# Substitutions in a minibinder against a Flavobacterium nucleotidyltransferase domain

A proline at the start of a helix, flanked by an aspartate and a phenylalanine, marked the place where acidic and hydrophobic surfaces met in the target site. The target was a nucleotidyltransferase domain-containing protein from Flavobacterium sp., and the sequence used may represent one domain of it.

Target sequence: MYTIKKLHTHIQNFLSELEVNNFVISRVVLFGSYAKGGVHENSDIDLAIWLKNYTDQQQDFLSKISAKFYPINAKFYDANETEEEDPFVGIIEQTGKELPIENIKKTTLWT

Starting minibinder, 69 residues: MNLSNLSPMMREYLRKLAELLERGKYRSVEVRFEDGSVRELRSAEDVEALARDPEFIYSMNVYFRTRPR

Co-folded model of the target and the binder:
Amino acid sequence: MYTIKKLHTHIQNFLSELEVNNFVISRVVLFGSYAKGGVHENSDIDLAIWLKNYTDQQQDFLSKISAKFYPINAKFYDANETEEEDPFVGIIEQTGKELPIENIKKTTLWT
Amino acid sequence: MNLSNLSPMMREYLRKLAELLERGKYRSVEVRFEDGSVRELRSAEDVEALARDPEFIYSMNVYFRTRPR
């Protein structure tokens, strides 16, 4: 179970790893229990991430990166994907909290 | 449909997928499991079968992709 500060740091580290691997992040939404409450010791950190250079062939590589950041459970979308293409986007938008990418990056410290 | 073993969010998603499949918005929905296997859902009945399948219920990283008609 993560405190708010540990949660943000862990997410920032994950997003930085995606950028090191040349992914361009356009939007991040925190959803699930960490967004709406009900967090328990085994709760995943559920993230939805929109990428400008996403293709379906990259899902295995993205899953491999994500596995290094347990308990992050990441769902990836092409930057232009909306609820029209996947109704889960609508559910995420209704229940999630958008994370300002600039603020997350500014709070990452290279120590 | 009985979805009691799934999170509330997954239950709502599956309900919406079943409804949209029955209304013909999508030709199918692909479900990709961590081992790379793919299951194709073409009807509300297929969504209900997925919802009861222990392979799905206990999976951590399952990807859904809708396919247009």
């Amino acid at each position: 179970m993560y405190t708010i500060k540990k949660l943000h740091t862990h997410i920032q580290n994950f997003l930085s790893e995606l950028e090191v691997n040349n992914f361009v992040i356009s939007r991040v939404v925190l959803f699930g229990s960490y967004a709406k409450g009900g967090v328990h010791e085994n709760s995943d950190i559920d993230l939805a991430i929109w990428l400008k250079n996403y293709t379906d062939q990259q899902q295995d590589f993205l899953s491999k990166i994500s596995a290094k950041f347990y308990p992050i459970n990441a769902k990836f979308y092409d930057a232009n994907e909306t609820e029209e293409e996947d109704p889960f986007v609508g559910i995420i938008e209704q229940t999630g909290k958008e994370l300002p990418i600039e603020n997350i990056k500014k709070t990452t410290l290279w120590t | 449909m009985n979805l009691s073993n799934l999170s509330p969010m997954m239950r709502e998603y599956l309900r919406k997928l079943a409804e949209l499949l029955e209304r013909g918005k999508y030709r199918s929905v692909e479900v990709r499991f961590e081992d790379g296997s793919v299951r194709e859902l073409r009807s509300a009945e297929d969504v209900e079968a997925l919802a009861r399948d222990p392979e799905f219920i206990y999976s951590m990283n399952v990807y859904f992709r809708t396919r247009p008609r």

All structures and outcomes below were computed, and none was confirmed by experiment. Each variant was made from the incumbent, the best design up to that point, and compared with it. Substitutions were always in the binder.

(1) Y26R replaced a loop tyrosine in the starting design, which could not be placed reliably on the target and so had no assignable contacts. The variant ranked worse. Its placement was also uncertain, leaving no structural explanation, and Tyr26 was retained.

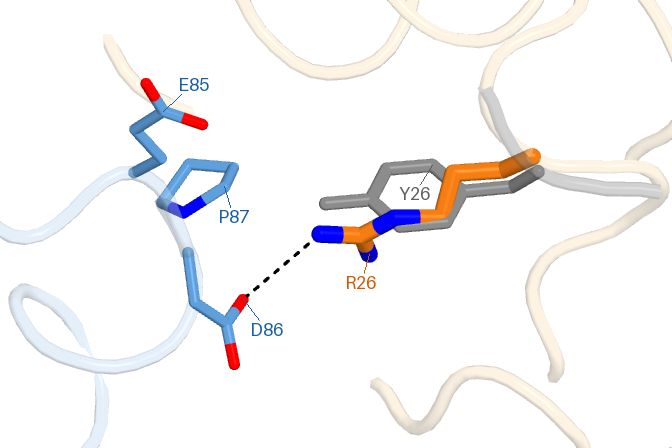
Y26R near target Glu85, Asp86 and Pro87, with the old binder laid onto the new pose, the old side chain in gray, the new one in orange and target residues in blue. The close-ups each come from a single predicted structure, whose polar contacts are dashed; only those that persist from model to model count as bonds in the text.

(2) M60H/R65K/T66M changed a loop methionine and two residues of the third strand, none with defined contacts. The predicted effect was positive, and the variant became the incumbent. In the now well-defined complex, binder His60 hydrogen-bonded to target Asp44 and lay against Tyr70 and Asn73. Binder Lys65 formed a salt bridge with target Asp56, while binder Met66 rested on target Asp86. A hydrogen-bond donor and a cation plausibly suited these acidic partners, but the gain could not be assigned to any one substitution.

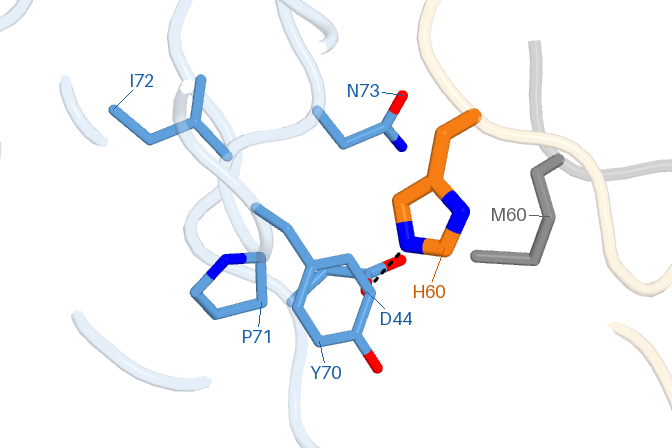
M60H with target Asp44, Tyr70, Pro71, Ile72 and Asn73.

(3) K16E reversed the charge of a first-helix residue that grazed target Pro87 and Ile91. This variant ranked better and was carried forward. Glu16 settled against target Pro87, and binder Met66 gained contact with target Glu85. A small adjustment of the pose may have helped, although contact with a proline did not explain a preference for negative charge.

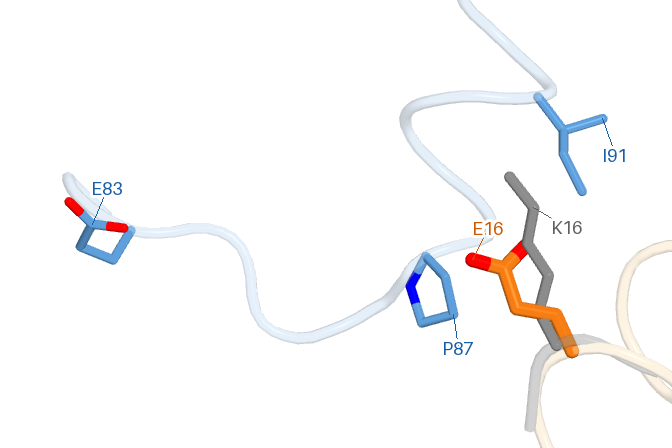
K16E with target Glu83, Pro87 and Ile91.

(4) R32W placed tryptophan in the first strand, where arginine had lain along target Gln59 and formed a salt bridge with Asp60. Predicted affinity was far lower, and the substitution was dropped. The binder no longer had a reliable position on the target. Loss of the charge pair was a likely cause, perhaps compounded by the bulk of the indole ring.

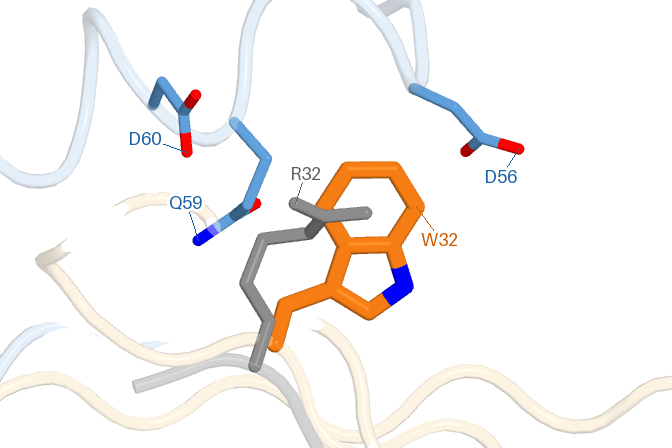
R32W with target Asp56, Gln59 and Asp60.

(5) Y13F removed the hydroxyl from a first-helix tyrosine that hydrogen-bonded to target Asp86 and nestled against Asp86, Pro87 and Phe88. The variant ranked far worse, and Tyr13 stayed. No dependable complex was obtained. Because phenylalanine preserved the ring, the result suggested that the bond from hydroxyl to carboxylate helped hold the helix in place.

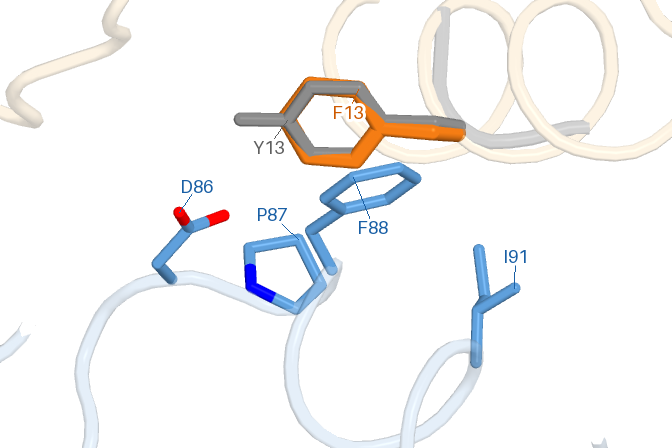
Y13F, laid onto the earlier design's pose, with target Asp86, Pro87, Phe88 and Ile91.

(6) E12D shortened a first-helix glutamate that leaned on target Ile91. Predicted affinity was essentially unchanged, and the incumbent was kept. Asp12 made no consistent contact with the target, which implied that the meeting of an acidic side chain with this isoleucine had contributed little.

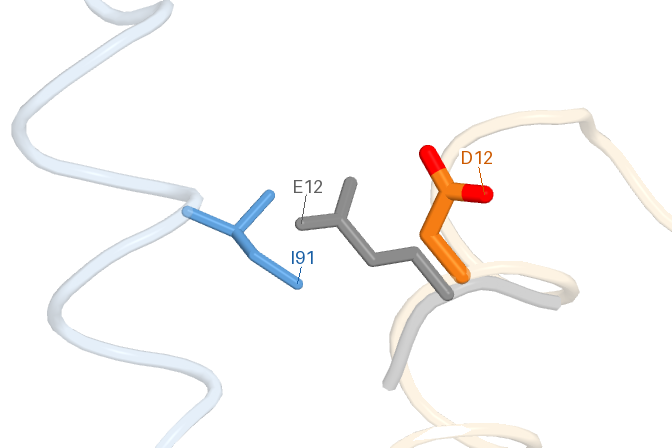
E12D with target Ile91.

(7) R32I put a branched hydrophobic residue in place of the arginine that engaged target Gln59 and Asp60. The predicted effect was strongly negative, so Arg32 remained. As with tryptophan, the binder's placement became uncertain. Similar results from two uncharged side chains of very different size pointed to a need for arginine's charge and reach, more than to crowding.

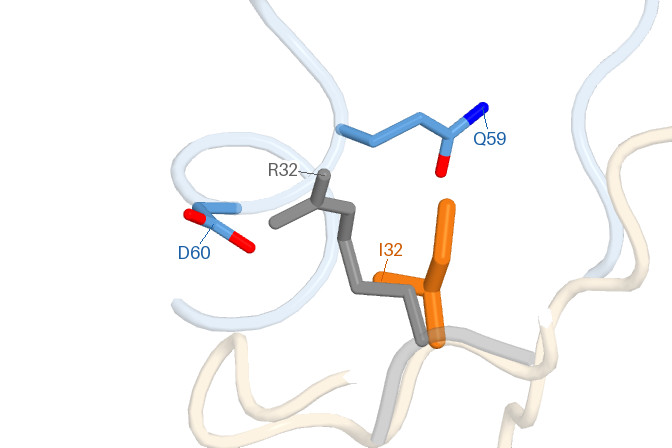
R32I, laid onto the earlier design's pose, with target Gln59 and Asp60.

(8) E16I exchanged the glutamate beside target Pro87 for isoleucine. It ranked worse and was not adopted. Ile16 still touched the proline, but contacts disappeared elsewhere: the backbone hydrogen bond from binder Val62 to target Lys75, the hydrogen bond from binder Tyr63 to target Tyr54, and the packing of binder Met66 against target Glu85. The substitution may therefore have shifted the binder as a whole, despite offering the proline a more hydrophobic neighbor.

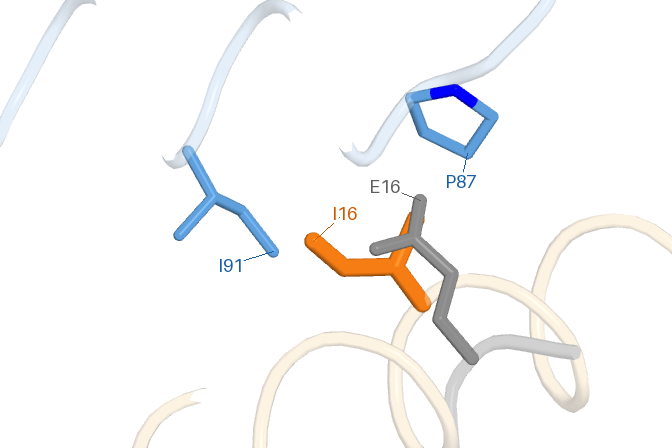
E16I with target Pro87 and Ile91.

(9) Y63F removed the hydroxyl from a third-strand tyrosine that hydrogen-bonded to target Tyr54 and Asp56 and rested against Gln59. Predicted affinity was far higher, making this the new incumbent. Phe63 kept the contact with target Gln59 and also reached Leu62 and Phe76, while binder Arg32 gained a hydrogen bond to target Gln59. Freed from its polar partners, the ring probably settled further into a hydrophobic patch. The same chemical change thus had opposite effects at binder positions 13 and 63, so the presence of a hydrogen bond alone did not establish its value.

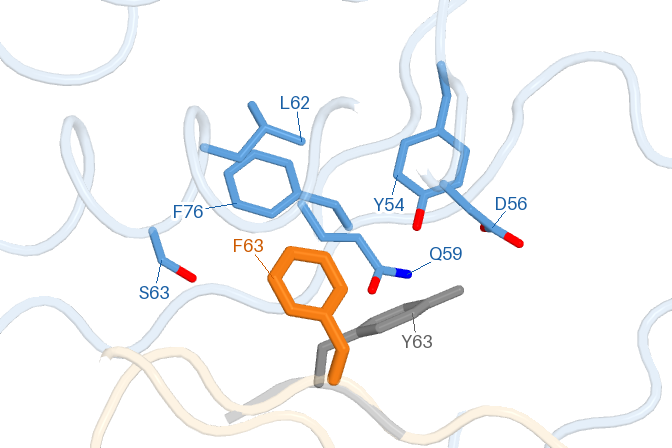
Y63F with target Tyr54, Asp56, Gln59, Leu62, Ser63 and Phe76.

(10) E16K/E34L/A51G altered three separate parts of the binder. Glu16 now only brushed target Pro87 and Ile91, the binder's loop residue Glu34 lay against target Ala67, and its second-helix Ala51 had no persistent target contact. The combination ranked far worse and was discarded. Binder Lys16 and Leu20 met target Pro87, binder Leu34 met target Ser63 and Ala67, and binder Gly51 remained unengaged. The added contacts did not explain the loss. Undoing the favorable K16E may have contributed, but the three effects could not be separated here.

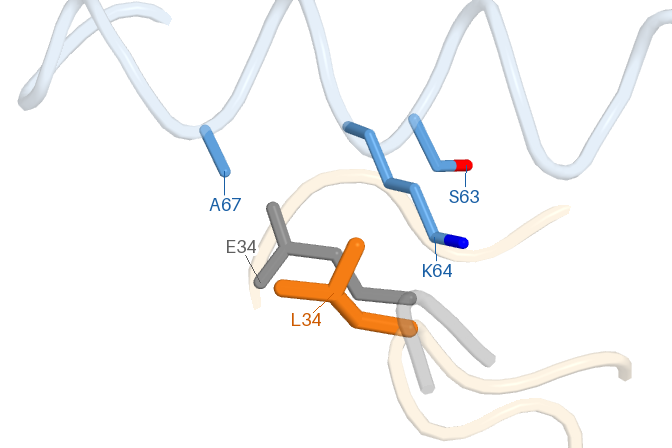
E34L with target Ser63, Lys64 and Ala67.

(11) E34L alone replaced the loop glutamate next to target Ala67. Its predicted effect was large and negative, and the incumbent stood. Leu34 again contacted target Ser63 and Ala67, and this substitution was evidently sufficient for a large loss without the other two. The glutamate may have benefited from the positive charge of nearby target Lys64, although no salt bridge between them was identified.

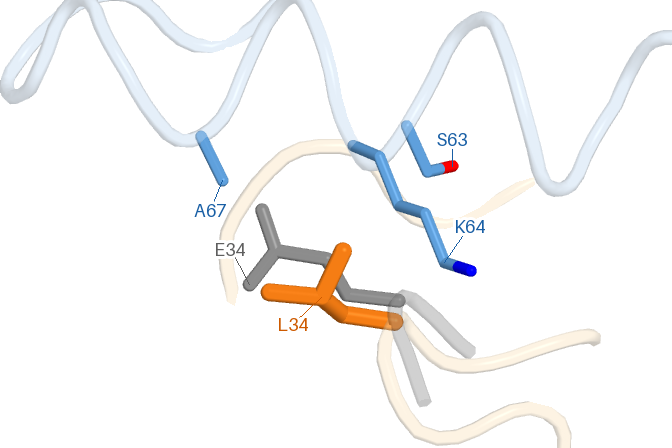
E34L as a single substitution, with target Ser63, Lys64 and Ala67.

(12) N61Q lengthened a loop asparagine by one methylene. Asn61 had made backbone hydrogen bonds with target Ser63 and Asn73, touched Ser66 and hydrogen-bonded to the backbone of Ala74. The variant ranked far worse and was set aside. It had no well-defined binding position. Since the amide was preserved, this polar network probably depended on the exact length of the side chain.

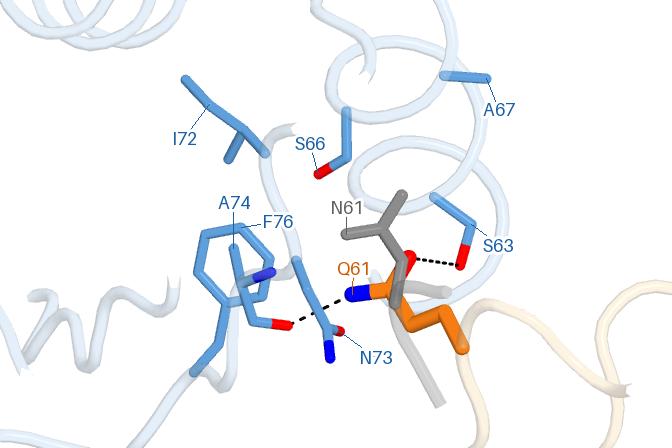
N61Q with target Ser63, Ser66, Asn73, Ala74 and neighboring residues.

(13) E19D shortened a first-helix glutamate that had no lasting contact with the target. The predicted effect was neutral, and the substitution was not carried forward. Asp19 likewise stayed off the target, as was reasonable for a conservative change outside the interface. Binder Leu20 gained contact with target Pro87 without evident benefit.

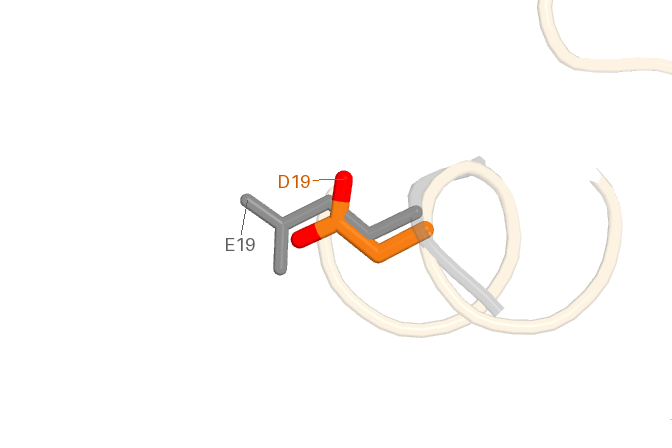
E19D, with no target residue close enough to be drawn.

(14) V62Y introduced a large aromatic residue at a loop valine that made only glancing contact with target Ala74 and Lys75. Predicted affinity was much lower, and Val62 was kept. Tyr62 lay against target Lys75, a contact that did not itself account for the decline. Its bulk may have strained the segment between binder Asn61 and Phe63.

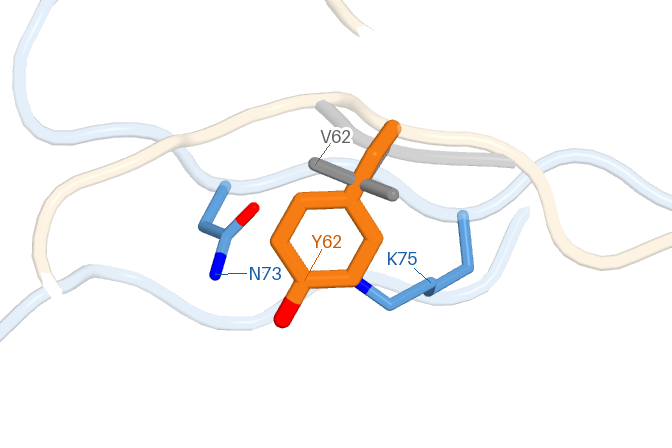
V62Y with target Asn73 and Lys75.

(15) E34R reversed the charge of the glutamate adjoining target Ala67. This variant ranked far worse than the incumbent and was rejected. Like leucine, arginine touched both Ser63 and Ala67 of the target. The poor results with a neutral and a positive replacement were consistent with a preference for negative charge near target Lys64, which extra packing could not offset.

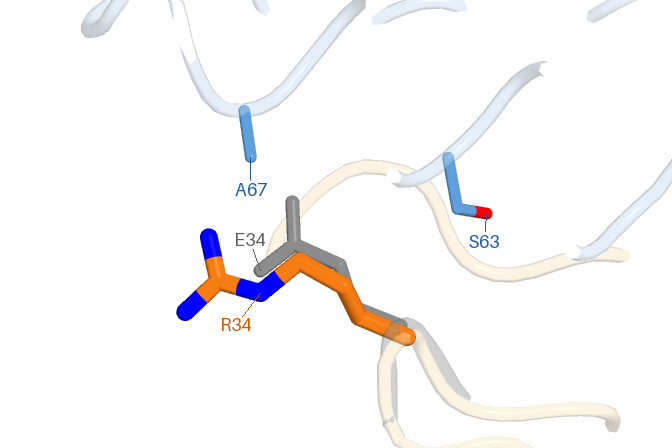
E34R with target Ser63 and Ala67.

(16) Y13H substituted a smaller, polar ring for the tyrosine that bonded to target Asp86 and covered Pro87 and Phe88. A strongly negative predicted effect followed, leaving the incumbent in place. The binder could not be positioned with confidence. Histidine can donate a hydrogen bond, but it probably lacked the length to reach the carboxylate while preserving the ring's packing.

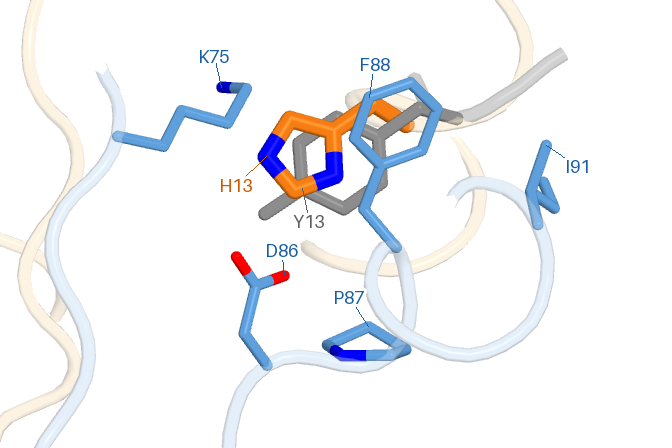
Y13H with target Lys75, Asp86, Pro87, Phe88 and Ile91.

(17) E16K/E19D/Y26F combined two first-helix substitutions with one in a loop. Binder Glu16 had skimmed target Pro87 and Ile91, binder Glu19 had no regular partner, and binder Tyr26 had hydrogen-bonded to the backbone of target Glu85. Predicted affinity was far lower, and none of the three was kept. Lys16 contacted target Pro87 and Ile91, while binder Asp19 remained free. Binder Phe26 and Leu20 met target Pro87, and binder Lys25 formed a salt bridge with target Glu84. Elsewhere, binder Arg32 lost its packing with target Gln59 and its salt bridge to Asp60, and binder His60 lost its hydrogen bond to target Asp44. The binder appeared to have shifted toward the proline at the expense of more distant contacts, though no single substitution could be held responsible.

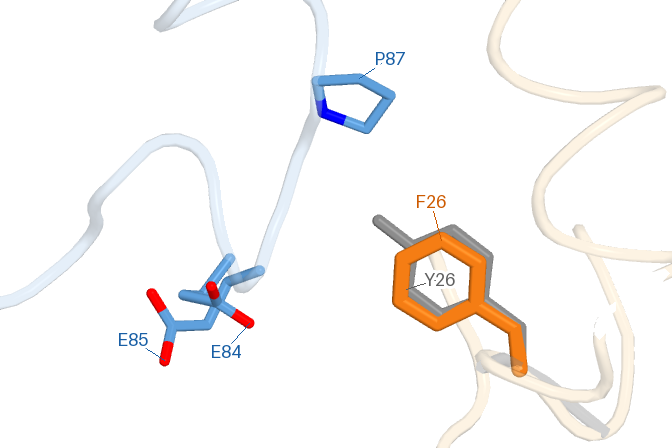
Y26F with target Glu84, Glu85 and Pro87, the old binder laid onto the new pose.

(18) Y13F was repeated, this time in the incumbent carrying Phe63, where Tyr13 still bonded to target Asp86 and sat against Pro87 and Phe88. It again ranked far worse and was dropped. The complex was once more poorly defined, suggesting that the hydrophobic contacts of binder Phe63 could not compensate for the missing hydroxyl.

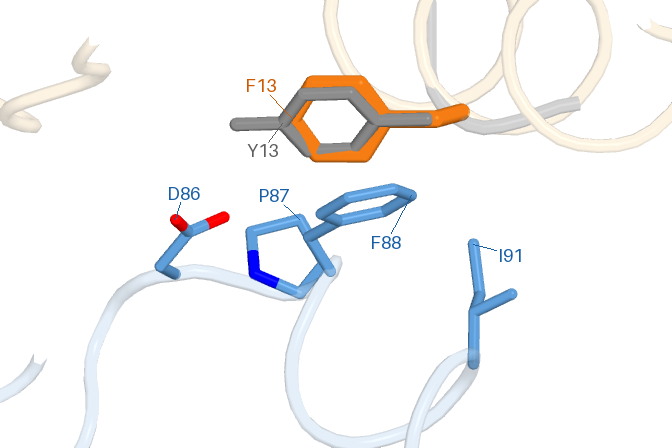
Y13F, overlaid on the earlier design's pose, with target Asp86, Pro87, Phe88 and Ile91.

(19) Y13Q/E16R/F64V replaced the same tyrosine, the glutamate at the fringe of target Pro87 and Ile91, and a third-strand phenylalanine in marginal contact with target Asp86. The predicted effect was strongly negative, and the incumbent was retained. No reliable placement emerged. Loss of binder Tyr13 was a plausible cause given its other replacements, but the accompanying substitutions were not tested alone.

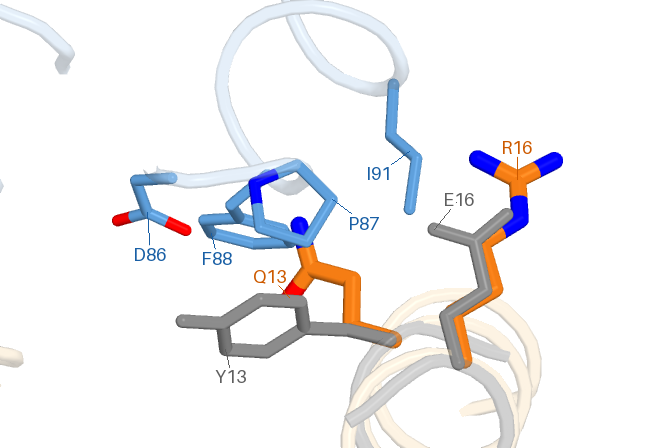
Y13Q and E16R, laid onto the earlier design's pose, with target Asp86, Pro87, Phe88 and Ile91.

The best design overall was variant 9, which carried K16E/M60H/Y63F/R65K/T66M. It ranked far better than the starting design and had a confidently predicted interface.

Final sequence: MNLSNLSPMMREYLRELAELLERGKYRSVEVRFEDGSVRELRSAEDVEALARDPEFIYSHNVFFKMRPR

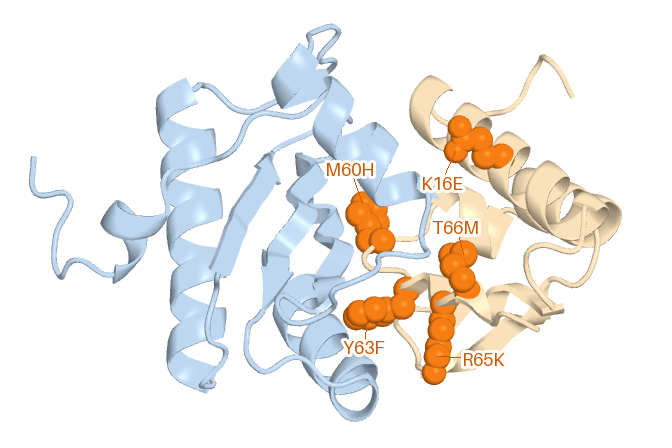
The whole final complex, with the target in pale blue, the binder in pale orange and the side chains that differ from the start as orange spheres.

Around target Asp86, Pro87 and Phe88, the predictions favored a tyrosine at binder position 13, supplying both a ring and a hydroxyl. Binder Met9 added hydrophobic contact with target Phe31, Phe88 and Ile91, and binder Leu17 with target Pro87, although neither was varied. Glutamate was preferred to lysine or isoleucine at binder position 16, for reasons the contacts left unclear. Binder Tyr26 bonded to the backbone of target Glu85, but the value of that bond was not isolated.

Across the rest of the site, the predictions favored binder Phe63 against target Leu62 and Phe76, binder Arg32 opposite target Gln59 and Asp60, the short amide of binder Asn61 beside target Ala74, and binder Glu34 near target Ala67. Binder His60, Lys65 and Met66 were supported as a group, facing target Asp44, Asp56 and the Glu85–Asp86 pair, respectively. Shorter acidic side chains were tolerated at binder positions 12 and 19. The changes to avoid, as far as predicted affinity indicated, were replacement of the binder's Tyr13, hydrophobic residues at 32, leucine or arginine at 34, a longer amide at 61, a bulky ring at 62 and a hydroxyl on the ring at 63.